The surface this antibody covers on the DUF982 domain-containing protein from Brucellaceae is mostly helical, with a few loops alongside. It mixes leucines and tyrosines with charged side chains, most of them glutamates.

The target sequence is: MNSAGLLRLEDSSMAWGKPVDVQLYGTGKYLIVTTTERAAESLLYEWPENSRGQEYQGALQACLADLEGLPNTARSSFIKAAKASCLTIRKSLQ

The starting binder is an antibody Fv: VH: QVQLVQSGAEVKKPGSSVKVSCKASGGNFSDYNIHWVRQAPGQGLEWMGIIIVILDTAYYNQRFKGRVTITADESTSTAYMELSSLRSEDTAVYYCARPESSFLRDEFKAVWGQGTLVTVSS VL: DIVMTQTPLSLSVTPGQPASISCRSSQSLLDIGGKTNLHWYLQKPGQSPQLLIYEVSNRASGVPDRFSGSGSGTDFTLKISRVEAEDVGVYYCMQLRPISMTFGQGTKLEIK

A model of the two together, with the target as the first chain:
């Protein structure tokens, strides 16, 4: 784990070519989202309750479609949901 | 204060369908997801699927090969599970389960219905 | 697919004696929030399953402190320090991957 509160998680599902680092809860801690499965976990387990509007629902739907192997926009929809929820996105350390 | 009340036991013939209902009370129905889990006699628990009510979309265990349909009716706060092309191995108690709270990360803190016995026999 | 393997599948215990149940997952259960998605359910005779332990080691509301959970990685254990007659039933470990549940085979606890 990096000293900037960045948490790297073990991941067994299909990788995104370019990770998305999202700061949830305003704690200074970033989640490294490297796969659609991790994105779905972020939306289902960590997302602020008061930020679950249209963009959130679209991202969750896109992520679950991707996990079923259907055409989708999971990564871009996730980024859109994070921005709509006023969450900070930064460049991944790779 | 969450309660899940399921429809009564059913006896079905092979090849037919069964539709089990699960009426939820407590909280706003659209805020929660409903899981379906079954248990054959003397066997363990088997997850069948989930309806994500806010999306009006169900997701299924692929073991059922398109035989399962899960739906929800917000006006009656009731979820339904329909299993078609019944076989004798589908004899089981069918449970619905819902999280205690609307916070989605707590899906594992489920409240369970009382179970519905479905018996498939000729 | 994650496989959850419980041992033993059956356990007969004299009242007042300890009991231990193991659960092994085929892969890590760590989620993006840093929580380990390993939970224990108890199904008493004739009842629906009830949550006993969540996230490895946290007791659900109303669960006596004689129940404890531990483990890390892929290996987890449920312990009962002193088994009582009311503890009979089937114990399941369970994990939840984004939206689906996977249960162990269950461990039937009986009083000797």
């Amino acid at each position: 784990m990096n000293s900037a509160g960045l948490l790297r998680l073990e991941d067994s599902s299909m990788a995104w070519g370019k990770p998305v680092d999202v700061q949830l809860y305003g704690t200074g801690k970033y989640l490294i989202v490297t796969t659609t499965e991790r994105a779905a976990e972020s939306l289902l387990y960590e997302w602020p309750e008061n930020s679950r509007g249209q963009e959130y629902q679209g991202a969750l739907q896109a992520c679950l479609a991707d996990l079923e192997g259907l055409p989708n926009t999971a990564r871009s929809s996730f980024i859109k949901a994070a921005k709509a929820s006023c969450l900070t996105i930064r460049k991944s350390l790779q | 204060q969450v309660q899940l009340v399921q429809s009564g036991a059913e006896v079905k013939k092979p090849g037919s369908s069964v539709k089990v209902s699960c009426k939820a009370s407590g909280g706003n129905f659209s805020d929660y997801n409903i899981h379906w889990v079954r248990q054959a006699p003397g066997q363990g628990l088997e997850w069948m699927g989930i309806i994500i009510v806010i999306l009006d979309t169900a997701y299924y265990n692929q073991r059922f090969k398109g035989r399962v349909t899960i739906t929800a009716d917000e006006s009656t706060s009731t979820a339904y599970m329909e299993l078609s092309s019944l076989r004798s191995e589908d004899t089981a108690v069918y449970y619905c389960a819902r999280p205690e709270s609307s916070f989605l990360r707590d899906e594992f803190k489920a409240v369970w219905g009382q179970g519905t016995l479905v018996t498939v026999s000729s | 697919d994650i496989v959850m393997t419980q041992t033993p599948l059956s356990l007969s215990v004299t009242p007042g004696q300890p009991a231990s149940i193991s659960c092994r997952s085929s892969q890590s259960l760590l989620d993006i929030g840093g929580k380990t998605n390993l939970h224990w359910y108890l199904q008493k005779p004739g009842q629906s399953p009830q949550l006993l332990i969540y996230e490895v080691s946290n007791r659900a509301s109303g669960v006596p402190d004689r129940f404890s959970g531990s483990g890390s990685g892929t290996d987890f254990t449920l312990k009962i320090s002193r088994v009582e007659a009311e503890d009979v039933g089937v114990y399941y470990c369970m994990q939840l991957r984004p939206i689906s549940m996977t249960f162990g085979q269950g461990t039937k606890l009986e009083i000797k």

Nothing here has been measured at the bench, and all structures and binding outcomes are computed. Binder residues carry a VH or VL label, while unlabelled residues belong to the target. Numbering runs sequentially along each chain and follows no antibody scheme. Each design builds on the running best, which at first is the starting Fv.

The first design pairs VH Ile52Asn with VL Leu96Ile. VH Ile52, in CDR-H2, only grazes Leu64, while VL Leu96, in CDR-L3, makes a backbone hydrogen bond to Tyr45. With both substitutions, the complex is predicted to be far less stable. No reliable pose emerges, so there are no new contacts to read, and neither change can be singled out.

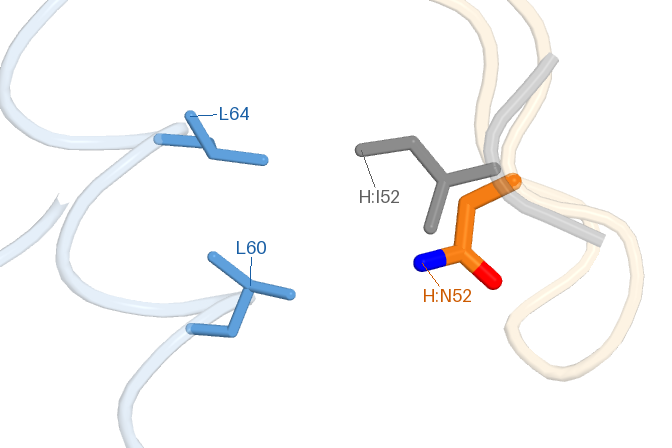
VH Ile52Asn is overlaid on the earlier pose near Leu60 and Leu64, with the old side chain gray, the new one orange and target residues blue. Here and below, any dashes link polar atoms that lie close in one sampled model; the text follows the consensus of the predictions, so the two can differ.

Next come VH Tyr59Phe and VL Leu96Lys. The CDR-H2 tyrosine rests against Leu64 and Glu68, and the leucine is the one that bonds to Tyr45. Predicted binding is severely impaired, again without a trustworthy pose. Losing a hydroxyl or placing a charge near Tyr45 could each be costly, but the pair cannot tell us which matters.

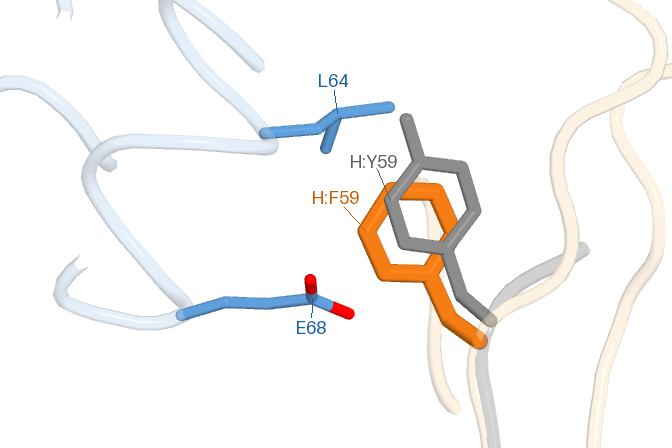
VH Tyr59Phe is laid onto the earlier pose beside Leu64 and Glu68.

Another design combines VL Gly33Arg and VL Pro98Asn. The CDR-L1 glycine brushes Glu46, while the CDR-L3 proline sits against Glu37 and Ala40 and hydrogen-bonds to Tyr45 through its backbone. Computed affinity drops steeply. The binder cannot be placed with confidence, though replacing a glycine and a proline, both unusual in their backbone preferences, may reshape the loops.

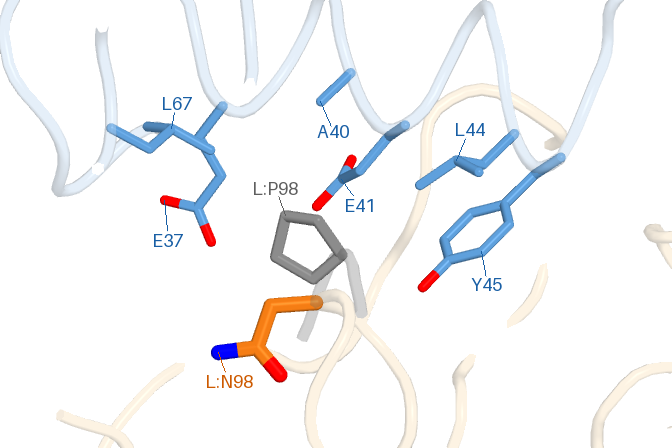
VL Pro98Asn is overlaid on the earlier pose among Glu37, Ala40, Glu41, Leu44, Tyr45 and Leu67.

VH Leu104Gly removes a CDR-H3 side chain that leans on Leu44 and Arg52. This mutant is expected to bind more avidly than the running best, and it takes over that role. The glycine only skims Leu44, Tyr45 and Arg52, but neighboring VH Phe103 now meets Glu49. A smaller, more flexible residue may let the loop settle more comfortably.

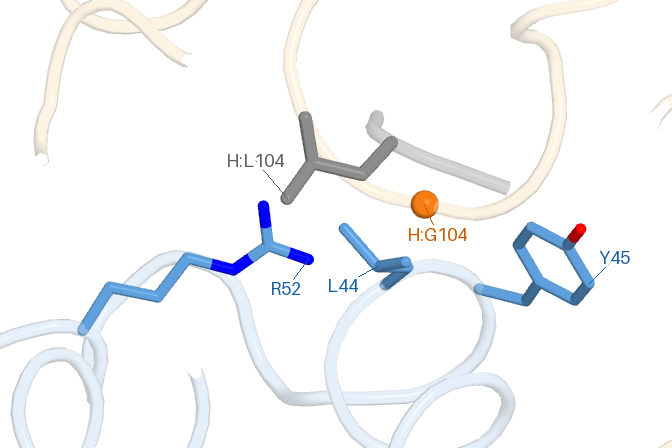
VH Leu104Gly appears with Leu44, Tyr45 and Arg52, the old binder laid onto the new pose.

Next door, VH Phe103Glu replaces a ring that contacts Glu49 and Arg52. Its predicted effect on binding is unfavorable. The new glutamate lies against Glu49, so repulsion between like charges is a likely cause. VL Asp31 and VL Leu96 also lose their contacts with Tyr45, and gains elsewhere, including VH Glu107 against that tyrosine, apparently do not compensate.

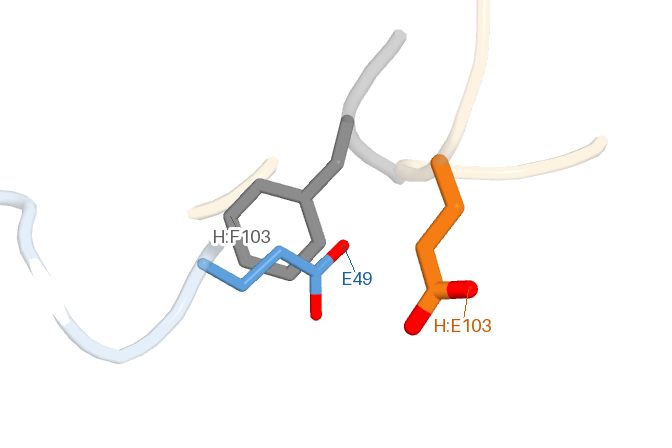
VH Phe103Glu is shown beside Glu49 in the new pose.

VH Phe103Leu swaps the same ring, with its Glu49 and Arg52 contacts, for a smaller hydrophobic group. The thing to know is that it leaves the modelled interaction about as strong as before, so the running best stays. The leucine makes a backbone hydrogen bond to Arg52, and an aromatic ring seems dispensable here.

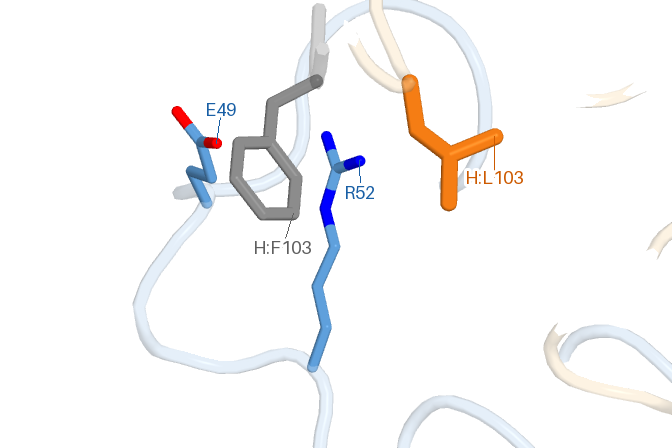
VH Phe103Leu is shown with Glu49 and Arg52.

VH Arg105Glu reverses a charge in CDR-H3, where the arginine lies against Tyr45 and shares a backbone-to-backbone hydrogen bond with it. Assuming the binder acquires this substitution, the complex is predicted to be about as stable as before. The pose is different, and the glutamate has no lasting target contact. The new arrangement may offset what is lost, but it is not carried forward.

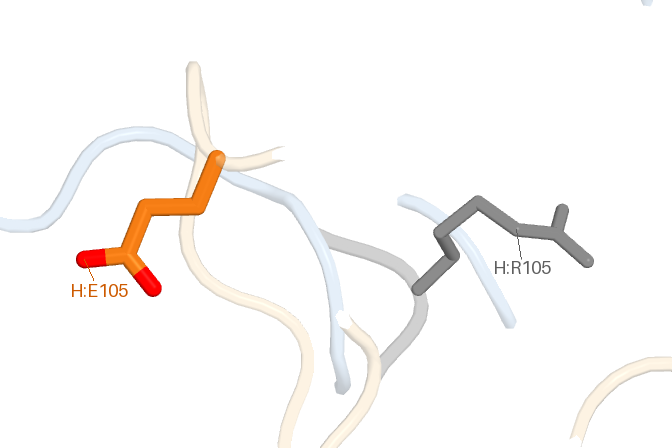
VH Arg105Glu is shown in the new pose, with no target residue close enough to draw.

The next design joins VH Tyr59Phe to VH Gly104Asn. The tyrosine contacts Leu64 and Glu68, and the glycine lightly touches Leu44, Tyr45 and Arg52. Modelled binding is impaired. The phenylalanine keeps both partners, the asparagine finds no steady one, and in the shifted pose VL Asp31 and VL Leu96 lose contacts with Tyr45. A preference for glycine at VH 104 would fit, although the missing hydroxyl could also matter.

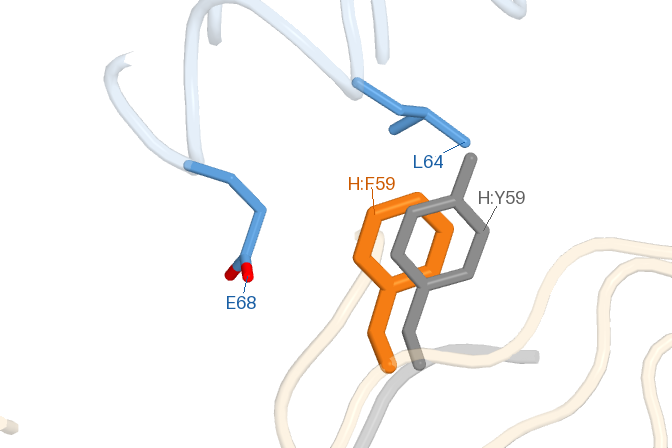
VH Tyr59Phe is shown against Leu64 and Glu68.

VL Leu96Phe enlarges the CDR-L3 residue whose backbone bonds to Tyr45. Under this substitution, predicted affinity goes down. The ring settles against Tyr45, but CDR-L1 loses backbone hydrogen bonds from VL Leu30 to Arg38 and from VL Ile32 to Glu41. The extra bulk may displace that loop. A site shaped for leucine would also fit the earlier paired designs with isoleucine and lysine here.

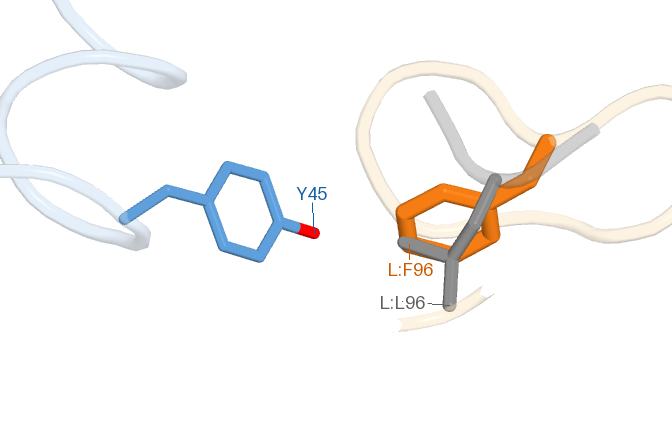
VL Leu96Phe is shown next to Tyr45.

VL Gly33Asp adds an acid to CDR-L1, where the glycine just reaches Lys29 and Glu46. The mutant is expected to bind less avidly than the running best. The aspartate forms a salt bridge with Arg38, but the pose shifts, VL Leu30 loses its bond to that arginine, and VL Asp31 ends up near the like-charged Glu41. The rearrangement seems to cost more than the salt bridge earns.

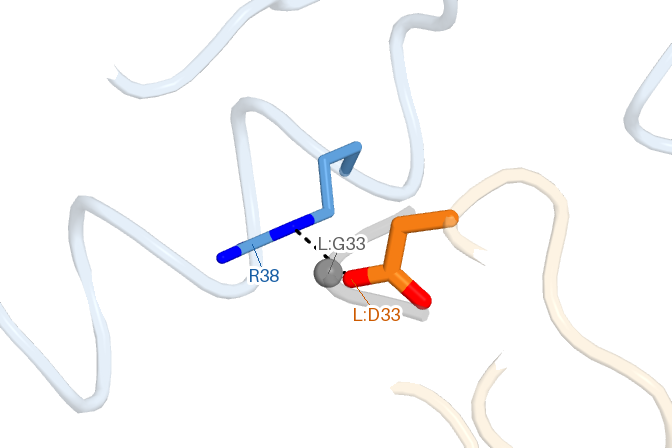
VL Gly33Asp is shown with Arg38 in the new pose.

In the same loop, VL Leu30Trp comes with VL Asp31Glu. The leucine's backbone bonds to Arg38, and the aspartate rests on Tyr45. The computed effect on binding is unfavorable. In a shifted pose, the tryptophan spreads across Glu37, Glu41 and Tyr45, while the glutamate hardly reaches Glu41. VL Ile32 gains Tyr45 but gives up contacts with the target's Leu31 and Arg38 and its hydrogen bond to Glu41. Either change might be unseating the loop.

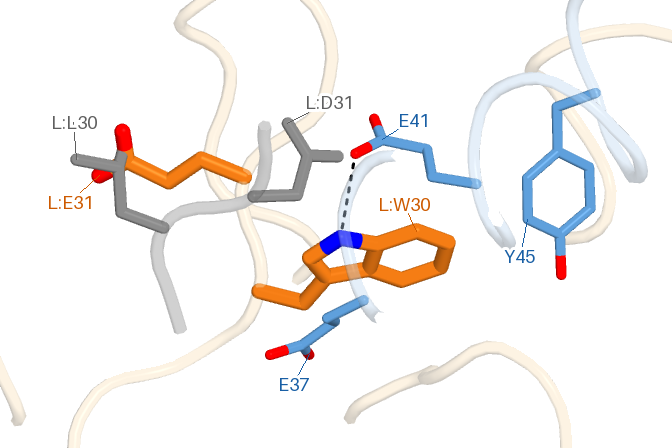
VL Leu30Trp and VL Asp31Glu appear in the new pose with Glu37, Glu41 and Tyr45.

Back in CDR-H3, VH Ser101Lys is paired with VH Phe103Leu. The serine has no consistent partner, and the phenylalanine contacts Glu49 and Arg52. Together the substitutions strengthen the predicted interaction, and both enter the running best.

The pose shifts, putting the lysine against Glu46 and the leucine against Tyr25. VH Asp31 reaches Arg52, and VH Asn33 and VH Ile52 engage Leu44, while CDR-L1 sheds some contacts. Since VH Phe103Leu alone makes little difference, the lysine probably drives the gain by bringing positive charge to an acidic patch, though the two may cooperate.

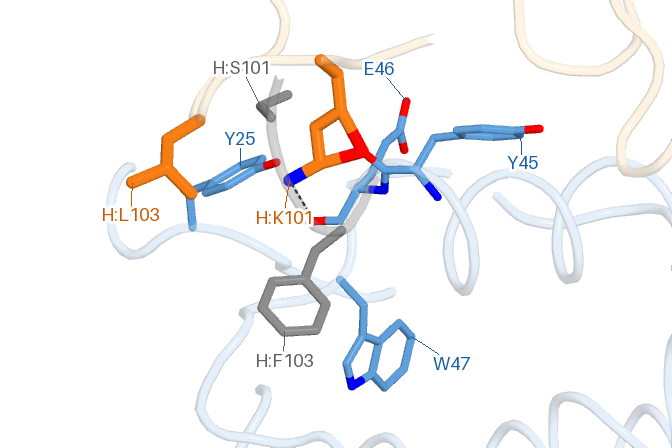
VH Ser101Lys and VH Phe103Leu appear in the new pose with Tyr25, Tyr45, Glu46 and Trp47.

VH Asn33Val changes a CDR-H1 residue that hydrogen-bonds to the backbone of Leu44. With valine in place, the complex is predicted to be more stable, and this becomes the running best. The valine nestles against Leu44 and Tyr45, and VH Leu103 picks up Leu24. Nonpolar contact with this hydrophobic patch appears to be worth more than the hydrogen bond it replaces.

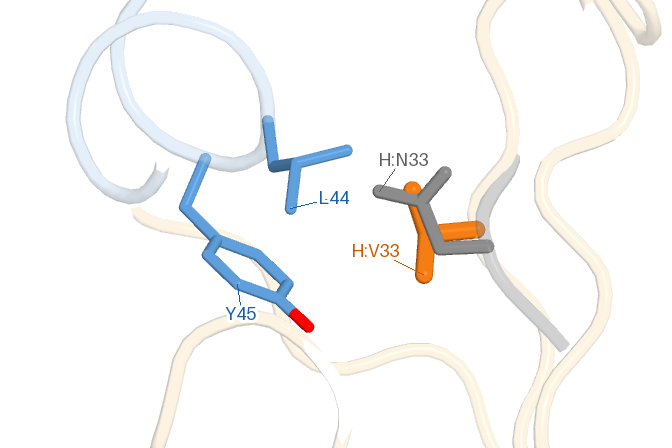
VH Asn33Val is shown with Leu44 and Tyr45.

VH Leu55His alters CDR-H2 where the leucine lies along Gln57, Leu60 and Gln61. Binding is predicted to suffer. The histidine contacts Gln61 and Leu64 in a shifted pose, VH Ile54 leaves Arg52, and VH Lys101 loses its backbone bond with Tyr45. A flat, polar ring probably fits this stretch of helix less well than leucine does.

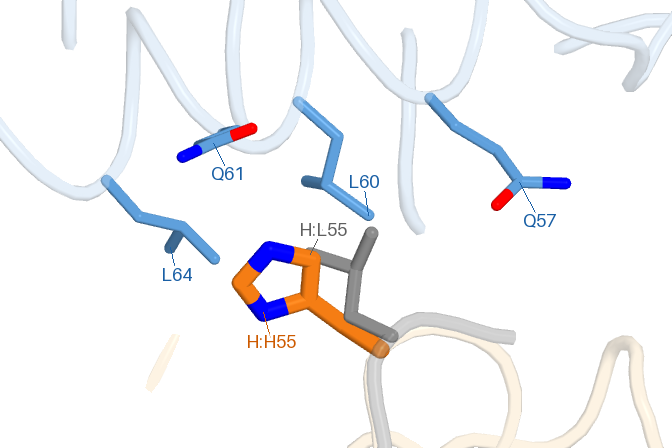
VH Leu55His is shown among Gln57, Leu60, Gln61 and Leu64.

VL Asp31Trp replaces a CDR-L1 aspartate that now forms a salt bridge with Arg38 while sitting near the like-charged Glu41. Computed affinity goes down. The tryptophan leans on Glu37, and VH Leu103 loses touch with Leu24. Any relief from repulsion seems too small to pay for the lost salt bridge and the added bulk.

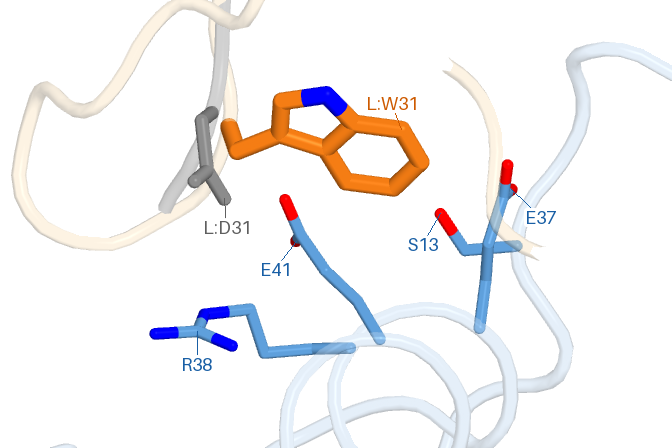
VL Asp31Trp is shown with Ser13, Glu37, Arg38 and Glu41.

VH Leu103Tyr puts a ring back at the CDR-H3 position that now touches Leu24. This mutant is expected to bind much as the running best does, and the leucine stays. The tyrosine reaches Leu24, Pro48 and Leu87, while VL Ile32 parts from Thr34. Broader contact brings no clear benefit, suggesting that several largely hydrophobic side chains serve about equally here.

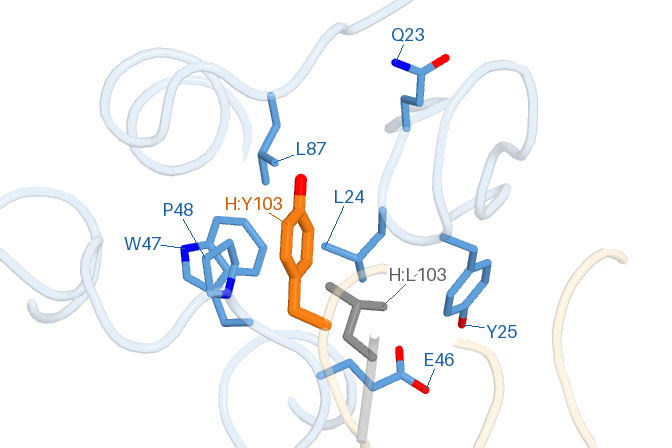
VH Leu103Tyr is shown with Gln23, Leu24, Tyr25, Glu46, Trp47, Pro48 and Leu87.

VH Asp31Phe and VL Arg97His change both chains at once. The CDR-H1 aspartate contacts Arg52 and bonds to it through its backbone, and the CDR-L3 arginine forms a salt bridge with Glu37. The predicted effect on binding is roughly nil, so neither is kept. The phenylalanine lies against Glu49 and Arg52, while the histidine only grazes Glu37. New packing may balance the lost salt bridge, or both changes may matter little.

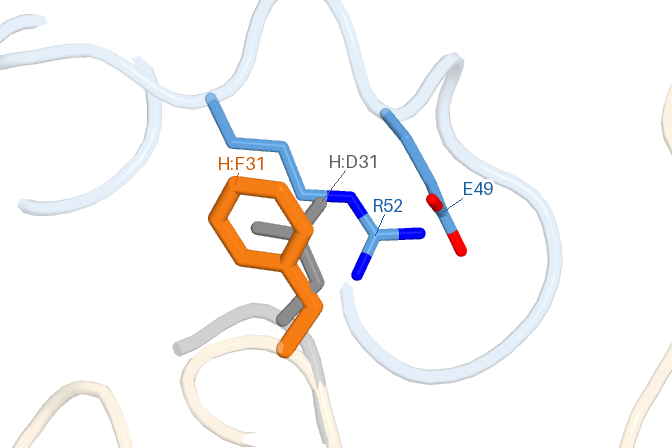
VH Asp31Phe is shown beside Glu49 and Arg52.

VH Ile52Leu moves the branch point of a CDR-H2 side chain that rests on Leu44. What matters about this substitution is that it weakens the modelled interaction. The leucine still touches Leu44, so the local contacts do not explain the result. Farther away, VH Gln62 loses Ser3 and VH Leu103 loses Leu24, perhaps because a small difference in shape carries across the interface.

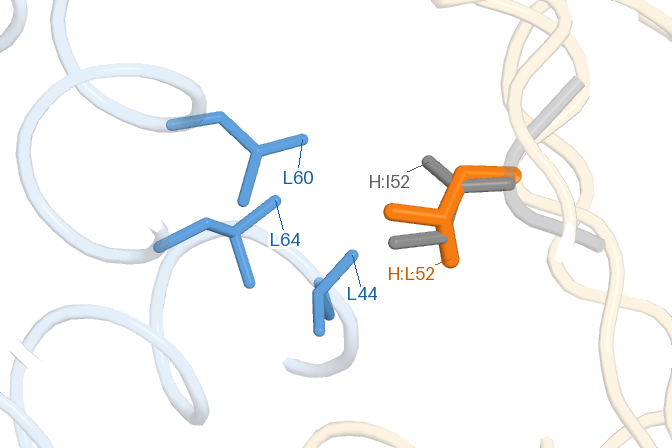
VH Ile52Leu is shown with Leu44, Leu60 and Leu64.

The best design overall therefore carries VH Asn33Val, VH Ser101Lys, VH Phe103Leu and VH Leu104Gly, with VL unchanged. It is predicted to bind far better than the starting Fv, and its interface is modelled with confidence.

Its sequence is: VH: QVQLVQSGAEVKKPGSSVKVSCKASGGNFSDYVIHWVRQAPGQGLEWMGIIIVILDTAYYNQRFKGRVTITADESTSTAYMELSSLRSEDTAVYYCARPEKSLGRDEFKAVWGQGTLVTVSS VL: DIVMTQTPLSLSVTPGQPASISCRSSQSLLDIGGKTNLHWYLQKPGQSPQLLIYEVSNRASGVPDRFSGSGSGTDFTLKISRVEAEDVGVYYCMQLRPISMTFGQGTKLEIK

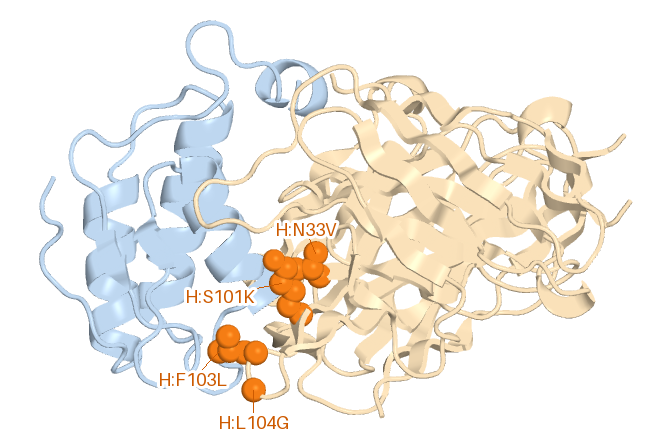
The whole final complex has the target in pale blue and the binder in pale orange, with side chains that differ from the start as orange spheres.

The predictions favor a binder that surrounds the target's Leu44 and Tyr45 with modestly sized nonpolar side chains. VH Val33, VH Ile52, VH Pro99 and VL Leu96 supply that packing, while VH His35 and the backbone of VL Pro98 hydrogen-bond to Tyr45. Alongside, the hydrophobic VH Ile54 and VH Leu55 cover the helix around Gln57, and VH Tyr59 rests on Leu64 and hydrogen-bonds to Glu68.

Around this patch, the predictions favor complementary charges: VH Lys101 pairs with Glu41 and Glu46, and VL Asp31 with Arg38. VL Arg97 pairs with Glu37, though it may be replaceable. CDR-H3 fares best with glycine at VH 104 and accepts leucine, phenylalanine or tyrosine at VH 103.

They argue against an acid at VH 103, histidine at VH 55, leucine at VH 52, aspartate at VL 33, and large aromatics at VL 31 or VL 96. Several of those substitutions make an appealing new contact and still lower predicted affinity, so each new contact should be weighed against what the rest of the interface gives up.